The surface this antibody covers is mostly helical and largely hydrophobic, with an acidic residue at its edge. It brings together the two ends of the target chain, a bacterial GmrSD restriction endonuclease domain-containing protein. All structures and binding outcomes here come from computation, not measurement.

The target sequence: PLTKSMITWWAYNFKEQGLMSLETTIEIEHIYAKNRFDKEHSLSSREKVESLGNKAILEKRINIRASDYRFEDKKKYYNGYDTKRGHKDGTKVNELISIAAKQNDFNESDILARYNQIINSLVDFLRDNELLR

The starting antibody Fv: VH: EVQLVESGGGLVQPGGSLRLSCAASGFILQIYIIHWVRQAPGKGLEWVASIFALLGLTSYADSVKGRFTISADTSKNTAYLQMNSLRAEDTAVYYCARMALRFPGQRKAKRLDYWGQGTLVTVSS VL: DIQMTQSPSSLSASVGDRVTITCRASQSIDKYLAWYQQKPGSAPSLLIYSATTLESGVPSRFSGSRSGTDFTLTISSLQPEDFATYYCQQRKSLPDFTFGQGTKVEIK

In silico complex, binder last:
């Protein structure tokens, strides 16, 4: 519950994030998939998979489509994609769209950088609003 | 459009219980602080309780500690005030209000910027 | 506990009058004071925060000032829609907020 609240706060702090429908089921997305770590061991520890830096909110329907794919494959589902029958919409989570637009992969250095960004911003927010000490 | 709608008020006997709801729309309730403020008939405003769902933090006025519990259901974007062991002096219109916070990159200060229209609680024999 | 002593408790005034309402904190609250307007049958609405800053959409005839622990709300030229009850509120520390007892501004 605390983890989901923090990543929700982070998502709504991001550039012009629109209010998502209450009817939309929101789940925790692992940007670097759990299954990828099990297969590749390309993070220095399993702890990194569960870092706030690796977690985001995501619509359930898109979370299902993105599955346990590598980030380069997940980008398609975050951005939306065309099928023979029409366009499938991407996420309304602006931060994920931004990450997908900037980079082809999401690795340990990205997890660490994002973790620090989230924590530093949250601490500043709490301090600025006199919610610490 | 930011909106807060209170419900659940009514007539109750002393010692009874009520649960008030504060349904929020136009913003994500869990990342703001929500307050309950009450106003007895013909009287001034009295702060009752606050919740910051982000951190699970709650606070209560001394007059209601141990009797009232504030909570939130983030999936319903709604805050609640559970009022137990009600007394005649709890008779009031109960407002919920949103406290604007200073978000990263903003200069605005804390203030109660949006209020609901209130729900009446009457505690009478 | 921080007490807010508001005066006067009521006043009568005419359209066009300059109206001054004061609020005194029992201890330093820095600039962390807000003013609210409440019209009969309605919820309060925010006028001023941080002692002197007007909330967006509030007419410029409203102003706030501070001298130590004494705070003043001024309406420079009273309008018919300004007949209401006004409350100050300290908000130095979350979550303990206290309101003044209110000042009712009535038409003469």
């Amino acid at each position: 519950p605390l983890t989901k609240s923090m990543i929700t706060w982070w998502a709504y702090n991001f550039k012009e994030q629109g209010l998502m429908s209450l009817e939309t089921t929101i789940e925790i997305e692992h940007i670097y998939a759990k299954n990828r770590f099990d297969k590749e061991h390309s993070l220095s520890s399993r702890e990194k998979v569960e870092s706030l830096g690796n977690k985001a909110i995501l619509e359930k329907r898109i979370n299902i489509r993105a599955s346990d794919y590598r980030f380069e494959d997940k980008k398609k589902y975050y951005n939306g994609y065309d099928t023979k029958r029409g366009h499938k919409d991407g996420t309304k989570v602006n931060e994920l769209i931004s990450i997908a637009a900037k980079q082809n992969d999401f690795n340990e250095s990205d997890i660490l950088a994002r973790y620090n960004q989230i924590i530093n911003s949250l601490v500043d927010f709490l301090r600025d609003n006199e919610l610490l000490r | 459009e930011v909106q807060l709608v209170e419900s659940g008020g009514g007539l109750v006997q002393p010692g009874g219980s009520l649960r008030l709801s504060c349904a929020a729309s136009g913003f994500i309730l869990q990342i703001y602080i929500i307050h309950w403020v009450r106003q007895a008939p013909g009287k001034g405003l009295e702060w009752v309780a606050s919740i910051f769902a982000l951190l699970g933090l709650t606070s209560y006025a001394d007059s209601v500690k141990g009797r009232f519990t504030i909570s939130a259901d983030t999936s319903k974007n709604t805050a609640y005030l559970q009022m137990n062991s009600l007394r005649a002096e709890d008779t009031a219109v109960y407002y919920c209000a949103r406290m604007a916070l200073r978000f990263p990159g903003q200069r605005k200060a804390k203030r109660l910027d949006y209020w609901g229209q209130g729900t009446l609680v009457t505690v009478s024999s | 506990d921080i007490q807010m002593t508001q005066s006067p408790s009521s006043l009568s005034a005419s359209v066009g009058d300059r109206v001054t309402i004061t609020c005194r904190a029992s201890q330093s609250i820095d600039k962390y004071l807000a003013w609210y307007q409440q019209k009969p049958g309605s919820a309060p609405s925010l006028l001023i925060y941080s002692a002197t800053t007007l909330e967006s959409g509030v007419p410029s005839r409203f102003s706030g000032s501070r001298s130590g622990t004494d705070f003043t709300l001024t309406i420079s030229s009273l309008q018919p829609e300004d007949f209401a009850t006004y409350y100050c509120q300290q908000r130095k520390s979350l979550p303990d907020f206290t309101f003044g007892q209110g000042t009712k501004v009535e038409i003469k």

Numbering runs sequentially along each chain. Binder residues are marked VH or VL, and unmarked residues belong to the target. Each variant is built on, and compared with, the working design, meaning the best so far.

The first variant puts glutamine in place of VH Ile33, which rests on Leu131, and tryptophan in place of VH Phe52, which lies against Phe125 and Leu131. In the predictions, it looks like a far worse binder. The tryptophan adds Leu126, but the glutamine only grazes Leu131. A polar amide may suit this greasy patch poorly, or the larger ring may crowd it.

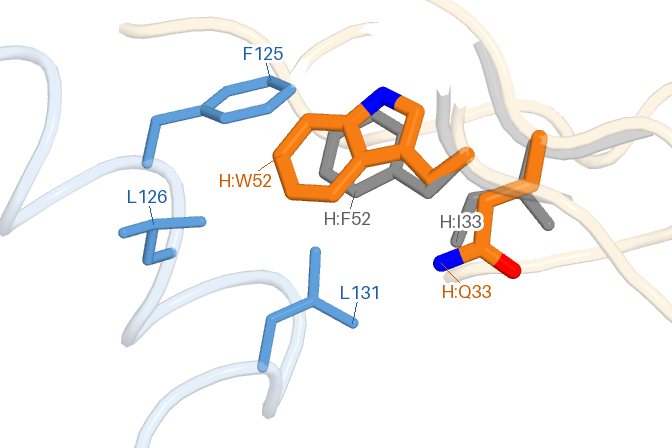
Tryptophan at VH 52 and glutamine at VH 33 beside Phe125, Leu126 and Leu131, with old side chains gray, new ones orange and target residues blue. Each close-up shows one of several predicted models, with close polar atoms joined by dashes; a bond that most other predictions lack is treated as absent in the text.

Again from the start, leucine goes in place of VH Ile31, which sits on Trp9 and Tyr12, and glutamine in place of VH Phe103, which touches Phe125. Predicted affinity goes up, and both replacements enter the working design. The leucine keeps the same aromatic partners, while the glutamine merely brushes Trp9, Asn13 and Phe125. The contacts don't explain the gain, though leucine's different branching might fit the rings more comfortably.

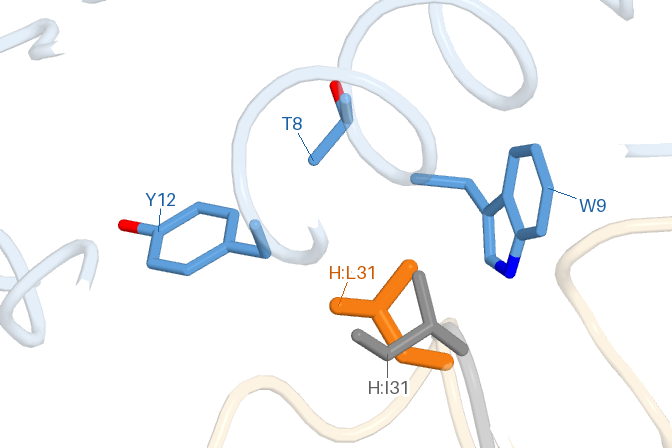
Leucine in place of VH Ile31, with Thr8, Trp9 and Tyr12.

The next variant has asparagine in place of VH Gln30, which skims Ser5 and Thr8, and serine in place of VH Leu31, on Trp9 and Tyr12. It also has tryptophan for VH Phe52, on Phe125 and Leu131, and threonine for VH Leu54, on Ser5 and Trp9. The model suggests it binds worse. Asparagine and threonine hydrogen-bond to Ser5 and the tryptophan reaches more partners, but the serine loses Trp9 and hardly meets Tyr12. The new bonds probably don't repay that lost cover.

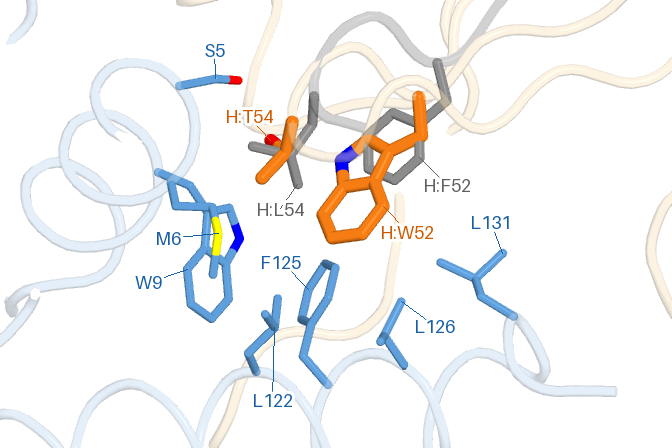
Tryptophan at VH 52 and threonine at VH 54, near Ser5, Trp9, Phe125 and Leu131.

Valine now goes in place of VH Leu55, which grazes Leu2 and Leu126. Lysine replaces VH Arg102, which leans on Asp128 and hydrogen-bonds through its backbone to Asn129, and glutamine replaces VL Ser93, which has no lasting contact. This looks like a better binder in the model, so all three carry forward. The valine settles against Leu126, the lysine keeps only the backbone bond, and the glutamine stays clear of the target. A snugger fit at VH 55 is a possible reason.

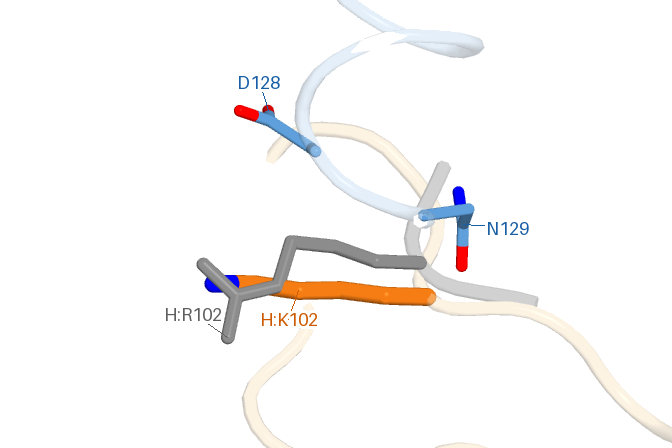
Lysine in place of VH Arg102, with Asp128 and Asn129.

Another variant takes serine in place of VH Gln30 and of VH Ala53, both lightly touching Ser5, and phenylalanine in place of VH Leu31, on Trp9 and Tyr12. Computed affinity goes down. The serines make only glancing contacts, while the phenylalanine adds Thr8 to the leucine's partners. Touching more residues need not mean fitting better, and the ring may be too bulky here.

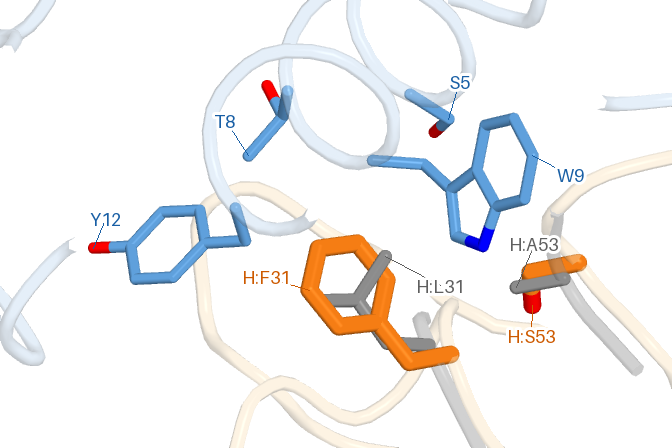
Phenylalanine at VH 31 and serine at VH 53, with Ser5, Thr8, Trp9 and Tyr12.

Phenylalanine in place of VH Leu31 then comes with methionine for VH Leu112 and asparagine for VL Lys31. Of the old residues, only VH Leu31 holds the target steadily, at Trp9 and Tyr12. Binding is expected to weaken. The ring again adds Thr8, and the other two remain out of contact. That raises suspicion of the phenylalanine, although indirect effects of its companions are possible.

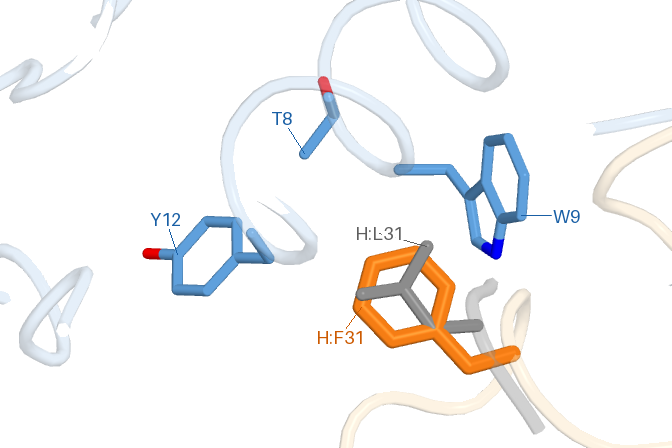
Phenylalanine in place of VH Leu31, beside Thr8, Trp9 and Tyr12.

The same phenylalanine for VH Leu31 is next joined by leucine in place of VH Ile33, on Leu131, phenylalanine in place of VH Leu101, on Phe125 and Asn129, and serine in place of VL Tyr32, which brushes Glu130. The modelled variant looks like a far worse binder. Each new ring gains a partner, Thr8 for VH 31 and Leu131 for VH 101, but VH 33 and VL 32 lose hold of the target. Crowding and lost contact may both contribute.

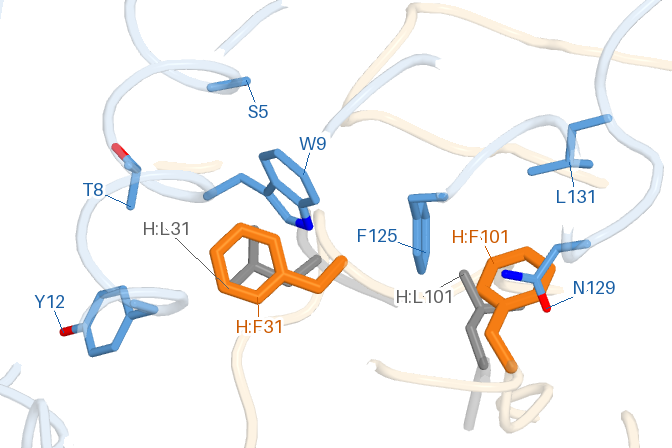
Phenylalanines at VH 31 and VH 101, with Trp9, Tyr12, Phe125, Asn129 and Leu131.

Leucine goes in place of both VH Phe27, which skims Leu19 and Leu22, and VH Phe52, on Phe125 and Leu131. Asparagine replaces VH Lys102, whose backbone bonds to Asn129. Predicted affinity falls. The asparagine adds hydrogen bonds to Asp128, but VH 27 slips off Leu22, VH 52 loses Phe125, and VH Lys110 loses its salt bridge to Glu130. Those losses likely outweigh the new bonds.

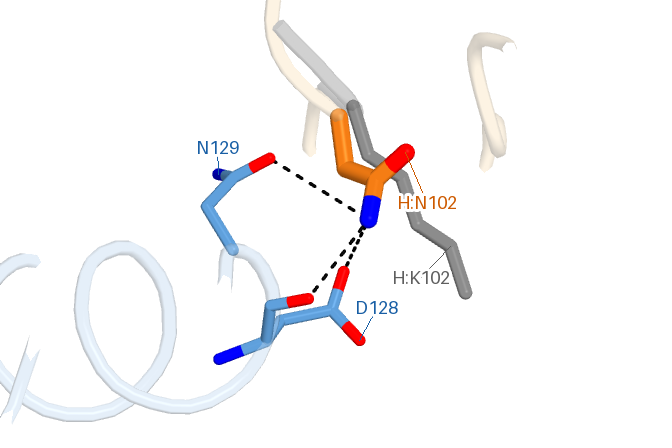
Asparagine in place of VH Lys102, with Asp128 and Asn129.

The following variant has methionine in place of VH Leu101, on Phe125 and Asn129, and lysine in place of VL Tyr32, which grazes Glu130. Proline for VH Ala109 and asparagine for VL Lys31 change residues with no steady contact. The prediction is for better binding, and all four join the working design. Methionine keeps the leucine's partners and the new lysine forms a salt bridge with Glu130, while the other two stay off the target. The charge pair is an appealing explanation, though proline might also steady the loop.

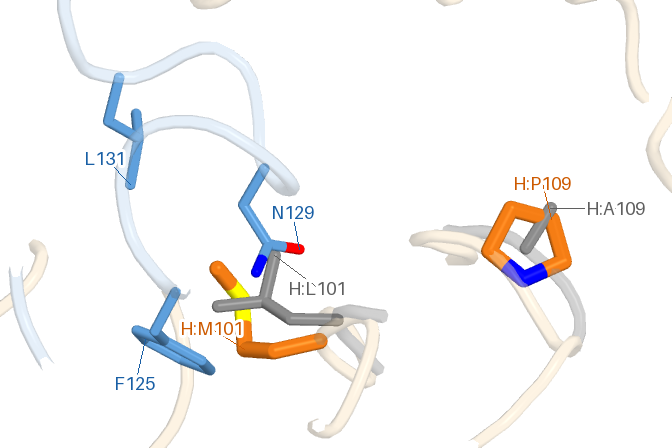
Methionine at VH 101 and proline at VH 109, with Phe125, Asn129 and Leu131.

Next come tryptophan in place of VH Phe27, near Leu19 and Leu22, and valine in place of VH Ala53, near Leu2 and Ser5. With them, glutamine replaces VH Met101, on Phe125 and Asn129, and threonine replaces VL Lys32, the partner of Glu130. This looks like a far worse binder by computation. Tryptophan and valine gain no firm contact, glutamine scarcely touches the methionine's partners, and threonine loses the salt bridge. Giving up hydrophobic packing and a charge pair together probably explains the drop.

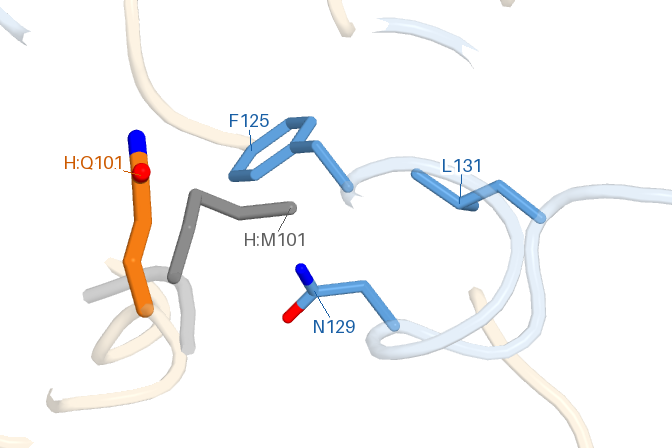
Glutamine in place of VH Met101, with Phe125, Asn129 and Leu131.

Tryptophan in place of VH Phe27, by Leu19 and Leu22, is also combined with tyrosine for VH Ile33, now only brushing Leu131. Methionine replaces VH Leu54, which covers Ser5, Met6, Trp9 and Phe125, and arginine replaces VL Lys32, paired with Glu130. Modelled affinity goes down. The salt bridge survives and the tyrosine lies against Leu131, but the methionine drops Met6 and the tryptophan adds nothing. The contacts reveal no clear culprit.

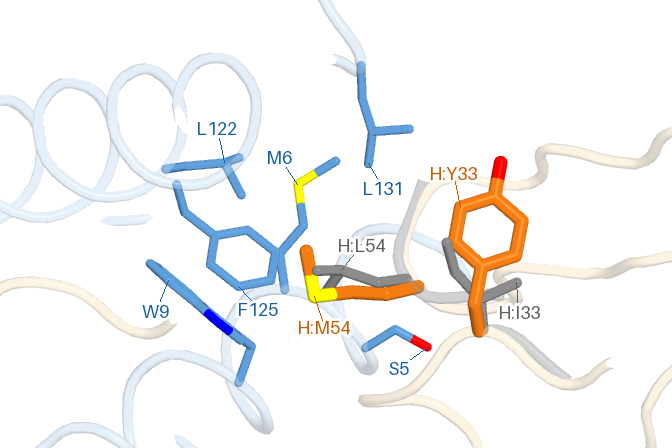
Methionine at VH 54 and tyrosine at VH 33, with Ser5, Met6, Trp9, Phe125 and Leu131.

Isoleucine then goes in place of VH Ala53, which skims Leu2 and Ser5, threonine in place of VH Val55, on Leu126, and alanine in place of VH Pro104, which grazes Asn13. The variant is expected to bind worse. The isoleucine gains nothing, the alanine leaves the target, and the threonine loosens from Leu126. Threonine is about valine's size, so its hydroxyl may simply be a poor neighbor for a leucine.

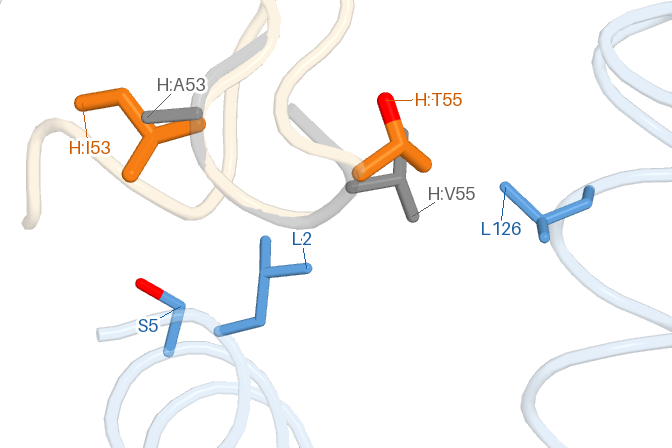
Threonine at VH 55 and isoleucine at VH 53, with Leu2, Ser5 and Leu126.

Glutamine in place of VH Met101, on Phe125 and Asn129, is now paired with histidine in place of VH Gln103, which brushes Phe125. In the model this looks like a far worse binder. The pose shifts: both new residues hydrogen-bond to Asn13, and the histidine also reaches Phe14 and Lys15. Contacts from VH Val55, VH Asn77 and VH Lys102 disappear. Both variants with glutamine at VH 101 fare much worse, suggesting that a hydrophobic side chain there helps seat the loop.

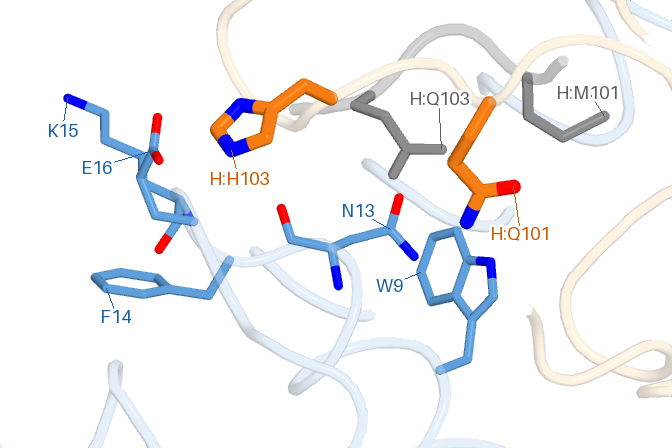
Histidine at VH 103 and glutamine at VH 101 near Asn13, Phe14 and Lys15, with the old binder laid onto the new pose.

Another variant puts histidine in place of VH Pro104, near Asn13, isoleucine in place of VL Arg91, which makes no steady contact, and phenylalanine in place of VL Leu94, which skims Asn129 and Leu131. Computed affinity declines. Histidine firms up against Asn13 and phenylalanine against Leu131, while the isoleucine stays away and VH Lys110 loses its packing against Asn129. The contacts don't settle the cause, but the loops may be subtly reshaped.

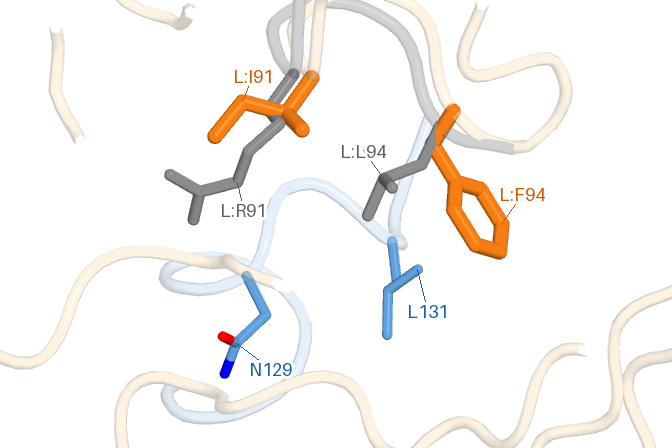
Phenylalanine at VL 94 and isoleucine at VL 91, with Asn129 and Leu131.

Tyrosine goes in place of VH Phe52, on Phe125 and Leu131, and isoleucine in place of VH Pro104, which grazes Asn13. Predicted binding is about the same, and the working design stands. The tyrosine keeps Leu131 but loses Phe125, while the isoleucine picks up Trp9, Ser121 and Phe125. A loss and a gain may be cancelling.

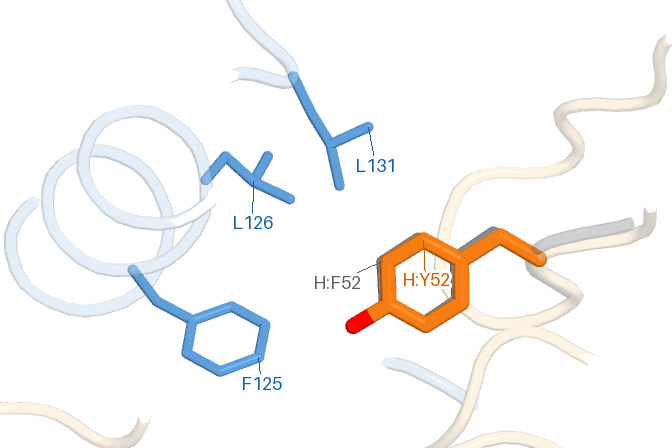
Tyrosine in place of VH Phe52, with Phe125, Leu126 and Leu131.

The best design overall is the ninth variant, predicted to bind far better than the start, with a confidently modelled interface. It carries VH Leu31, Val55, Met101, Lys102, Gln103 and Pro109, along with VL Asn31, Lys32 and Gln93.

Its sequence: VH: EVQLVESGGGLVQPGGSLRLSCAASGFILQLYIIHWVRQAPGKGLEWVASIFALVGLTSYADSVKGRFTISADTSKNTAYLQMNSLRAEDTAVYYCARMAMKQPGQRKPKRLDYWGQGTLVTVSS VL: DIQMTQSPSSLSASVGDRVTITCRASQSIDNKLAWYQQKPGSAPSLLIYSATTLESGVPSRFSGSRSGTDFTLTISSLQPEDFATYYCQQRKQLPDFTFGQGTKVEIK

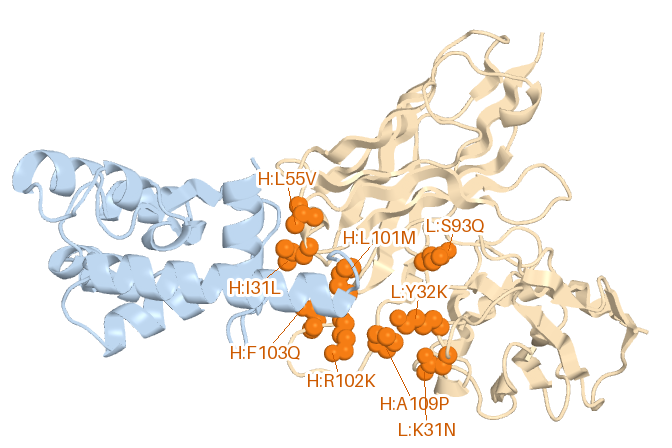
The final complex, with the target pale blue, the binder pale orange and side chains that differ from the start as orange spheres.

No replacement was tested alone, so the lessons rest on patterns. The predictions favor moderately sized hydrophobic side chains over the two helices: VH Leu31 on Trp9 and Tyr12, VH Leu54 across Ser5, Met6, Trp9 and Phe125, VH Val55 on Leu126, and VH Met101 on Phe125 and Asn129. VH Phe52 supplies a ring for Phe125 and Leu131, while VH Ile28 and VH Asn77 cover Leu19 and Leu22. At the polar edge, they favor lysines at VH 110 and VL 32 facing Glu130, and a backbone hydrogen bond from VH 102 to Asn129.

They disfavor designs with phenylalanine or serine at VH 31, tryptophan or leucine at VH 52, glutamine at VH 101, or a short polar residue at VL 32. Above all, they argue against trading well-fitted hydrophobic packing for extra hydrogen bonds.